# Minibinder substitutions against inorganic diphosphatase

The target was a bacterial inorganic diphosphatase.

Target sequence: MTDLTKLPSWADDDNIFAVVETPRGSSCKLDFDPKLGVFALAKPLMAGLTYPYDWGFIPSTKAEDGDPLDVLILHDAQTYPGVVLRCRPVGILEVEQKSKGKKERNDRVFAVPDRSPLETDIKDVRKLPSRARDDLEQFFRATNALENKELEFLGWHGPRRAAKAIRRLAR

Starting binder sequence: SAEEAAFLRLALLHAVDQAAARGQISEEDRRYIRSLYRRRHPAFNELIRELRRAGGFSPDQLAAVLRRFLRRLYLRIMRR

In silico complex, binder last:
Amino acid sequence: MTDLTKLPSWADDDNIFAVVETPRGSSCKLDFDPKLGVFALAKPLMAGLTYPYDWGFIPSTKAEDGDPLDVLILHDAQTYPGVVLRCRPVGILEVEQKSKGKKERNDRVFAVPDRSPLETDIKDVRKLPSRARDDLEQFFRATNALENKELEFLGWHGPRRAAKAIRRLAR
Amino acid sequence: SAEEAAFLRLALLHAVDQAAARGQISEEDRRYIRSLYRRRHPAFNELIRELRRAGGFSPDQLAAVLRRFLRRLYLRIMRR
Repeated sequence: MTDLTKLPSWADDDNIFAVVETPRGSSCKLDFDPKLGVFALAKPLMAGLTYPYDWGFIPSTKAEDGDPLDVLILHDAQTYPGVVLRCRPVGILEVEQKSKGKKERNDRVFAVPDRSPLETDIKDVRKLPSRARDDLEQFFRATNALENKELEFLGWHGPRRAAKAIRRLAR
Repeated sequence: SAEEAAFLRLALLHAVDQAAARGQISEEDRRYIRSLYRRRHPAFNELIRELRRAGGFSPDQLAAVLRRFLRRLYLRIMRR
């Protein structure tokens, strides 16, 4: 079976690969297990809570928590666990999480598919309405509270900073 | 801005799907609204303006906008 974490991070100079773990609308967290090569149910979410966008990872990266760098994919297409998308980064929400006294970075990259007519105009996540960004922060707090993790949001930044983070965390 | 408008279109399409899944609008209504987007119909922009005026993105606020829009459209059709 293909180890999806070993795919290249970059498809070309401007576009990353993103692997979907948990599709938009899911009421459950789904994780890729690289040792077993499968997607597995990790946890149900709280009642009424669903993923607002496709959630996944950027292959061949390693964040401070030991997992690949997280990505949210802003688009309208229906996906499934294991779908691989070519995306351009449009920004990053820098996050510090604290769990059992240990602090570590747990940033979230935002990206759009490179061939999506609907999302062509989205270039910088900082241009999204502030209410939409606040709702995303609330979603992240809600899901991390279930895992007993405290989040501090360090800031929303643009596509160049996102690309730098991806290259810095490449493995 | 163009980026804000793109986000609102995406949010609207997601809200339409959610409203149908929750039984708040019919599957026929869901497909109709999505067809307005695909055809670039001016009524889709009316719906975006309604969404913007609602001032939020909560599921209940989005569903209320959708129901009001569909009722006005139904009344226009009935008059023809």

All structures and binding effects described here were predicted by computation, not measured in experiments.

## Design 1: R9V

The R9V variant was predicted to bind about as strongly as the starting binder. On the binder's first helix, R9 had rested against target L118 and formed a salt bridge with target D121. Valine kept only the nonpolar contact, which suggested that this salt bridge added little. The starting binder remained the running best.

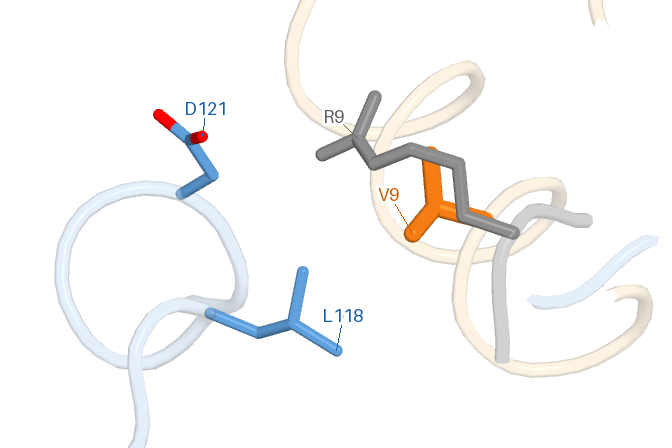
R9V beside target L118 and D121, with the old side chain in gray, the new one in orange and target residues in blue. Each close-up shows one of several predicted models, with close polar atoms joined by dashes; the text counts only contacts that most of the models share.

## Design 2: A2T, L70K

When A2T and L70K were applied, predicted binding strengthened. Threonine touched target D121 as alanine had, and binder position 70, on the fourth helix, had no stable contact before or after. Binder F57 lost its packing against target R131. These contacts did not explain the gain. Both substitutions entered the running best.

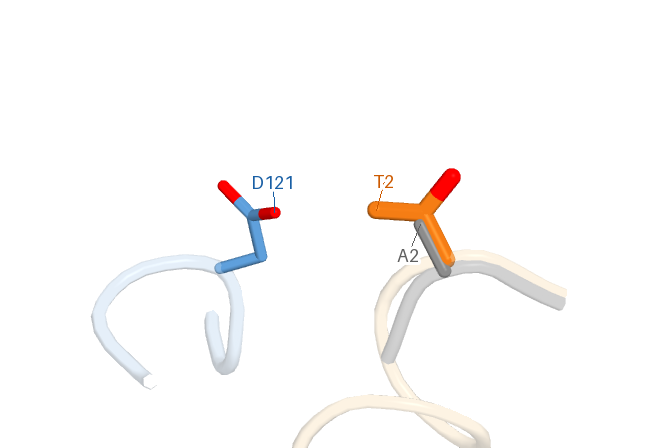
A2T beside target D121.

## Design 3: L10M, H14Q, R40F, F69R

Once the binder took on L10M, H14Q, R40F and F69R, its modelled engagement was severely impaired, and it could not be placed reliably on the target. Binder L10 had lain against target L74, H75 and D76. Binder H14 had touched target Y53 and hydrogen-bonded to target R24 and the H75 backbone. Positions 40 and 69 had lacked stable contacts, so disruption of the first helix's fit was a plausible but unproven cause. None was kept.

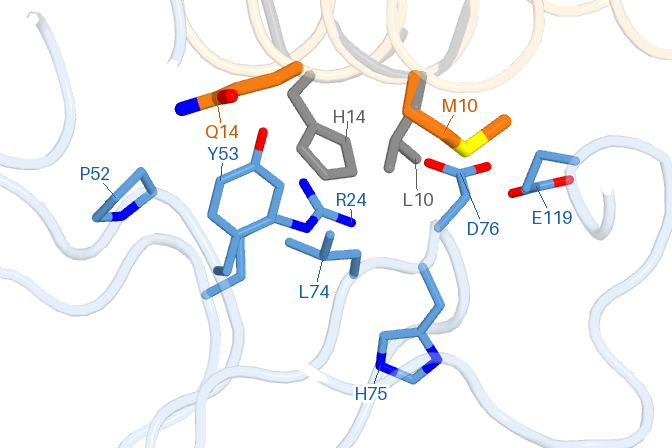
L10M and H14Q laid onto the earlier pose, near target R24, Y53, L74, H75 and D76.

## Design 4: E4D, F7A, H14Q, R40F

Following E4D, F7A, H14Q and R40F, predicted affinity fell far below that of the running best, and the binding mode became uncertain. Binder E4 had touched target P129, while F7 had covered the nonpolar target residues L128, P129 and A132. Removing that ring or disturbing the hydrogen bonds of binder H14 could each have been costly. The set was discarded.

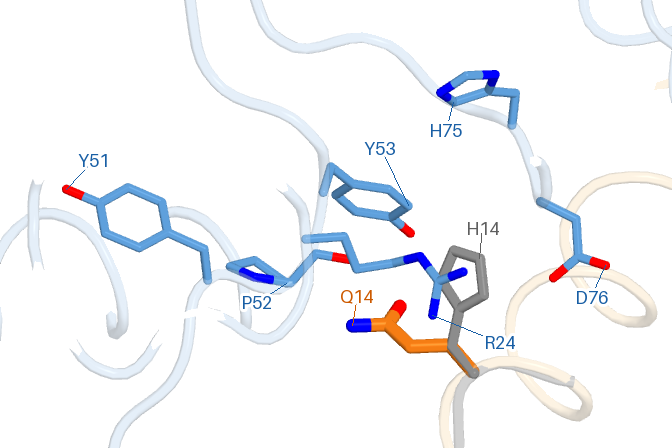
H14Q laid onto the earlier pose, near target R24, Y53 and H75.

## Design 5: Y37L, P59Q, R71E, L75E

With Y37L, P59Q, R71E and L75E, computed binding improved. On the binder's second helix, Y37 had leaned on target L118, which the smaller leucine only grazed. The other substitutions lay on the fourth helix, without lasting target contacts.

The first helix's contacts also shifted. Binder F7 gained target L74 and K127 but lost A132, binder L8 replaced E4 against target P129, and binder T2 left target D121. This more hydrophobic packing may have helped, although no single substitution could be credited. All four were carried forward.

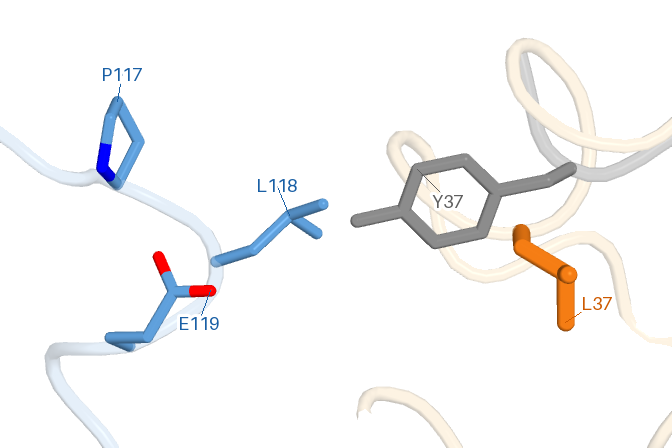
Y37L beside target P117, L118 and E119.

## Design 6: E3Y, F57Q

For predicted binding, E3Y with F57Q was strongly detrimental. Binder E3 had hydrogen-bonded to the backbone of target loop residues K123 and D124. Tyrosine still touched the loop but made neither bond, and binder F7 lost target L74, I122 and K127 while regaining A132. Binder position 57 made only marginal contact either way, so the missing carboxylate was the likelier cause. Neither substitution was kept.

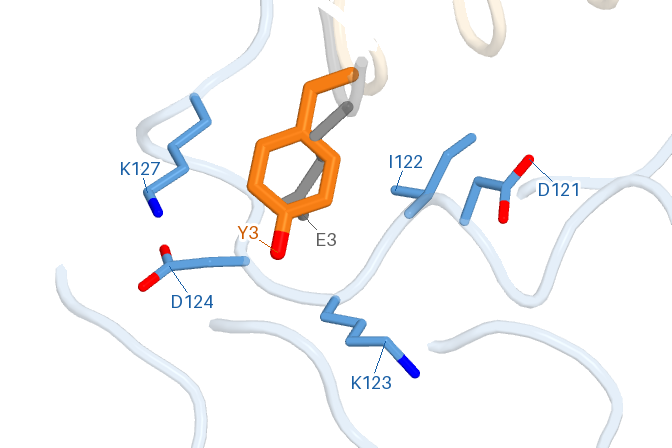
E3Y beside target D121, K123, D124 and K127.

## Design 7: N45E

The N45E variant was expected to bind about as well as the running best. Neither side chain at this third-helix position engaged the target steadily. Binder Q18 gained a hydrogen bond to target T50 and binder G55 lost a backbone one to target R131, possibly an even exchange. N45E was not adopted.

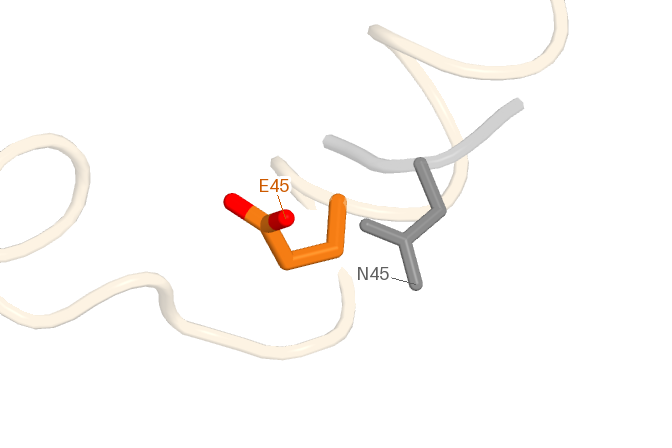
N45E, with no target residue close enough to be drawn.

## Design 8: F7W

When F7W was applied, modelled binding weakened. Phenylalanine had fitted among target L74, I122, K127, L128 and P129. Tryptophan kept the last two and reached A132 but lost the rest, suggesting that its larger ring could not settle into the same space. The running best kept F7.

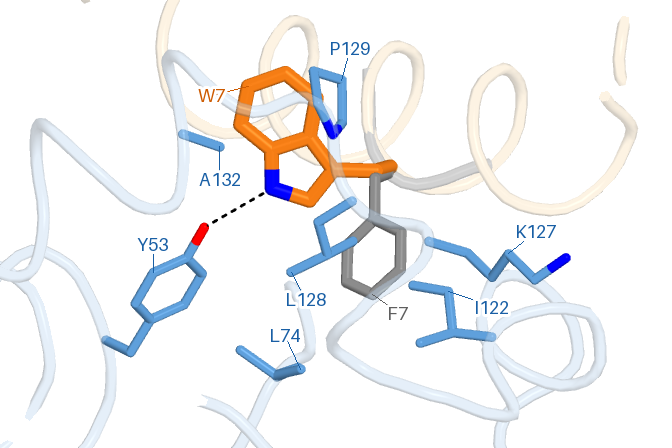
F7W among target L74, I122, K127, L128, P129 and A132.

## Design 9: A11L

Once the binder took on A11L, its predicted engagement was enhanced. Alanine, one helical turn from binder F7, had made no stable contact, whereas leucine reached target L128 and P129. The longer side chain probably buried more of this hydrophobic patch without displacing its neighbours. A11L joined the running best.

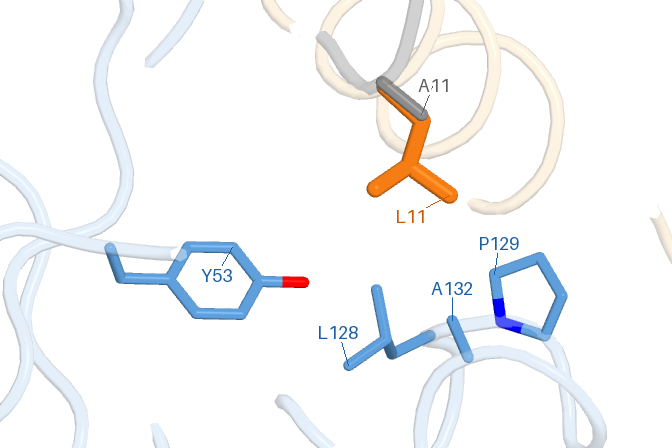
A11L beside target Y53, L128, P129 and A132.

## Design 10: E3D, H14N, Q59E, A63L

Following E3D, H14N, Q59E and A63L, computed affinity decreased relative to the running best. Binder D3 preserved the backbone hydrogen bonds but lost packing against target I122 and K123. Binder N14 held on to target R24 but lost Y53 and the H75 backbone. Positions 59 and 63 stayed out of steady contact. The shorter polar side chains seemed to do only part of the job, and the set was dropped.

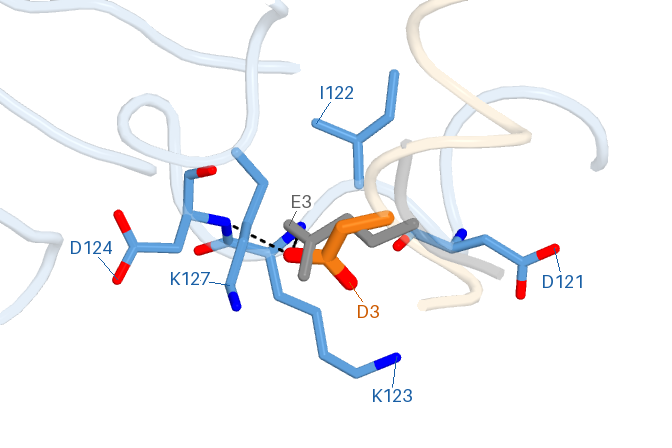
E3D beside target I122, K123, D124 and K127.

## Design 11: E3I, R9E, R38K, R40K

With E3I, R9E, R38K and R40K, predicted binding worsened sharply, and no dependable complex emerged. Isoleucine's side chain could not supply the hydrogen bonds of binder E3, and R9E put a negative charge near an acidic part of the target. In the running best, binder R38 and R40 formed salt bridges with target D76 and D121, respectively, which lysine may not have reproduced. The causes could not be separated, and nothing was retained.

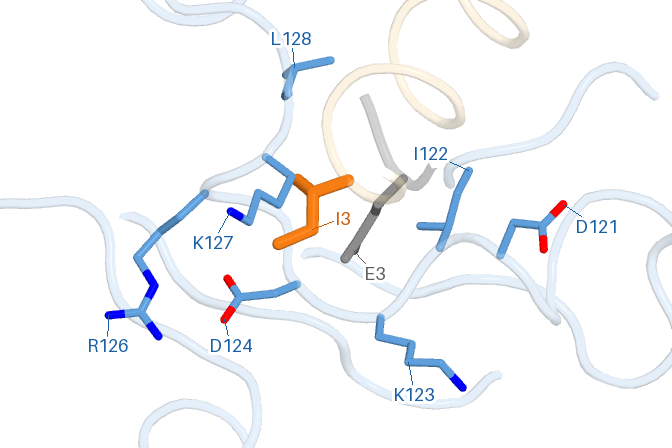
E3I laid onto the earlier pose, near target I122, K123, D124 and K127.

## Design 12: F7K, L11N, L13H, G56Y

Together, F7K, L11N, L13H and G56Y were highly detrimental to modelled binding and left the binder's placement unresolved. Binder F7 and L11 had both covered target L128 and P129, where charged or polar replacements were probably costly to bury. Binder L13 had touched target D76 and G56 had skimmed target R131, so those changes may also have mattered. The running best stood.

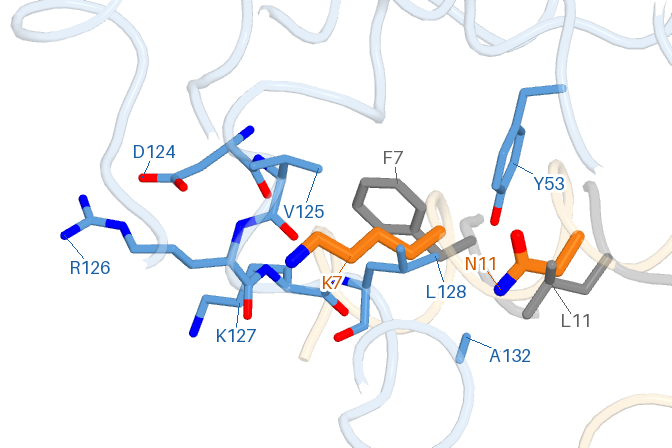
F7K and L11N laid onto the earlier pose, near target Y53, K127, L128 and A132.

## Design 13: L11A, N45L, Q59P, K70A

The variant with L11A, N45L, Q59P and K70A was predicted to bind far less strongly than the running best. Returning to A11 removed the contacts with target L128 and P129 gained in design 9. Binder L8 also lost target P129, and binder R34 lost its hydrogen bond to the target D76 backbone. The other substituted positions had no stable contacts but may have contributed indirectly. All four changes were discarded.

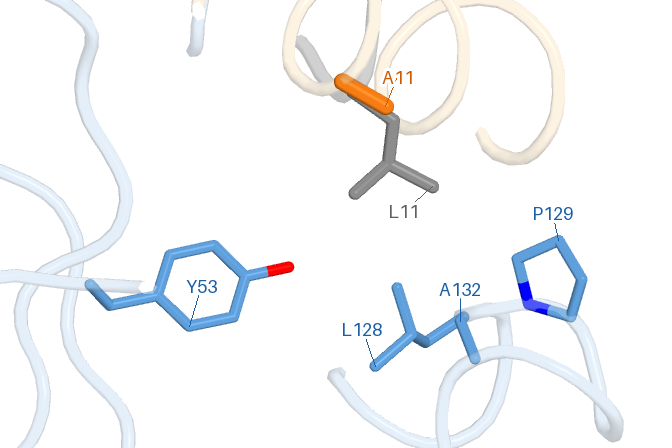
L11A beside target Y53, L128, P129 and A132.

## Design 14: L13K

When L13K was applied, predicted binding weakened. Lysine kept leucine's contact with target D76 and added a salt bridge to it, but binder R38 lost its own bridge to that aspartate. The new charge apparently competed for a partner that was already engaged. L13 was retained.

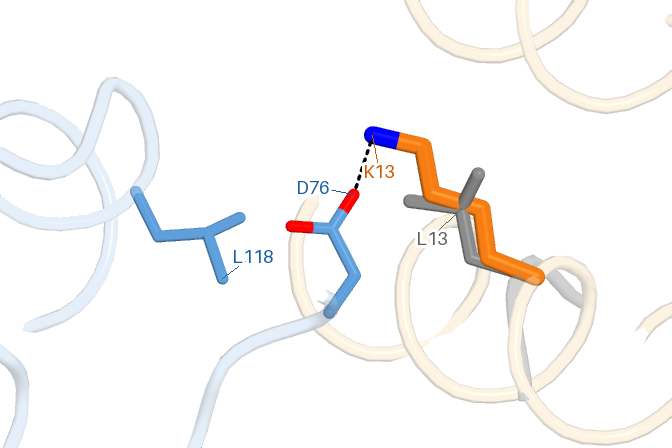
L13K beside target D76 and L118.

## Design 15: F7Y, L11V, L13Y, F57R

Once the binder took on F7Y, L11V, L13Y and F57R, its computed engagement was greatly impaired. Binder Y7 touched only target P129 and A132, and V11 made no stable contact, perhaps being too short. Binder Y13 still met target D76, while R57 lay free of the target. Binder E3 also lost its hydrogen bond to target D124. Poorer coverage of the hydrophobic patch probably contributed, and the set was not kept.

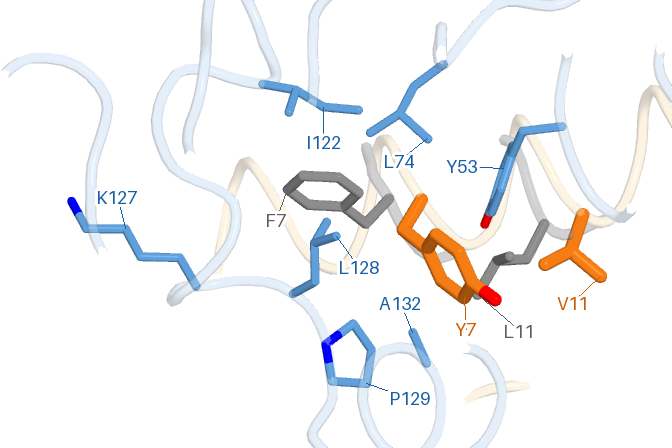
F7Y and L11V among target L74, I122, L128, P129 and A132.

## Design 16: A6K, F7R

Following A6K and F7R, expected affinity dropped steeply, with no trustworthy bound arrangement. Binder A6 had sat against target D121. Lysine might have complemented that charge or crowded the site, but arginine in the largely nonpolar pocket of binder F7 was the more evident mismatch. Neither was carried forward.

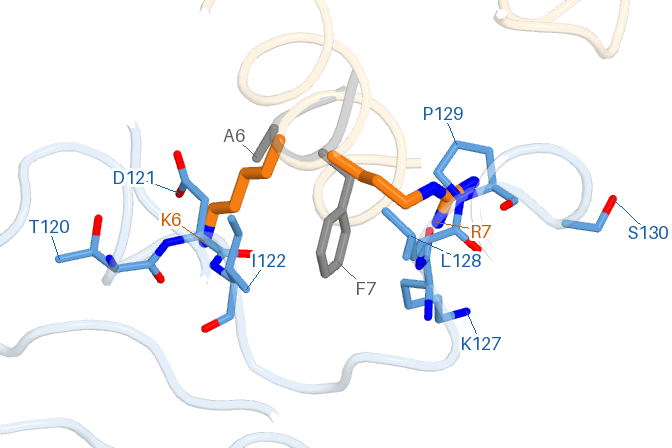
F7R and A6K laid onto the earlier pose, near target D121, I122, L128 and P129.

## Design 17: F7Y, L13G, R22G, Q61E

With F7Y, L13G, R22G and Q61E, predicted binding worsened greatly. Binder Y7 gained a hydrogen bond to target Y53 but lost L74, D124 and K127, and binder E3 again lost its bond to target D124. L13G removed a contact with target D76, R22G removed a faint one with target G48, and position 61 had none to lose. The glycines may also have destabilized the first helix. The running best was unchanged.

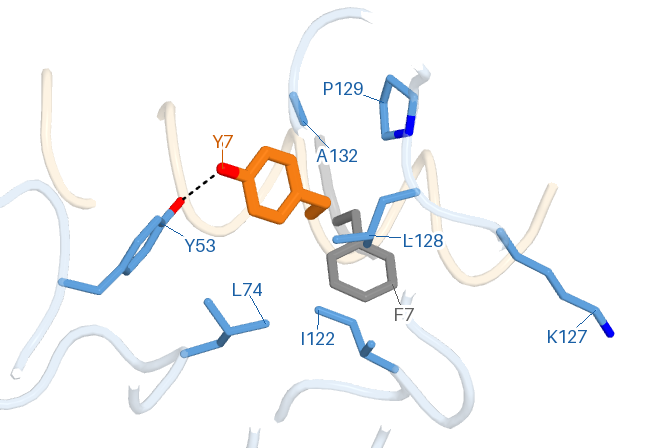
F7Y among target Y53, L74, I122, L128 and P129.

## The final binder

Design 9 was the best overall and was predicted to bind far better than the starting binder. It carried A2T, A11L, Y37L, P59Q, L70K, R71E and L75E.

Final sequence: STEEAAFLRLLLLHAVDQAAARGQISEEDRRYIRSLLRRRHPAFNELIRELRRAGGFSQDQLAAVLRRFKERLYERIMRR

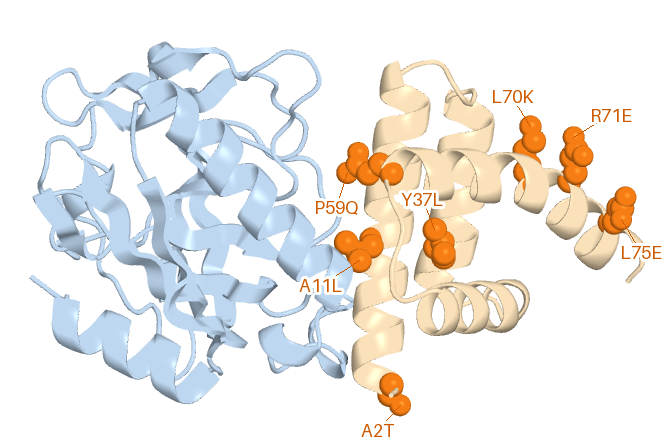
The final complex, with the target in pale blue, the binder in pale orange and side chains that differ from the start as orange spheres.

## What the predictions favored

The binder's first helix carried most of the interface. The predictions favored phenylalanine at position 7 and leucine at 11 over target L128 and P129, flanked by binder L8 and L10. They also appeared to favor glutamate at 3 for the target K123 and D124 backbone, and histidine at 14 for target R24, Y53 and H75, although neither was changed alone. Leucine was preferred to lysine at 13. Salt bridges completed the modelled interface, linking binder R34 and R38 to target D76, binder R40 to target D121, and binder D17 to target R24.

The predictions argued against tryptophan at 7 and a competing positive charge beside target D76. On the less direct evidence of combined substitutions, they also disfavored alanine, tyrosine or a positive charge at 7, small or polar residues at 11, replacing E3 or H14, and glycines within the first helix.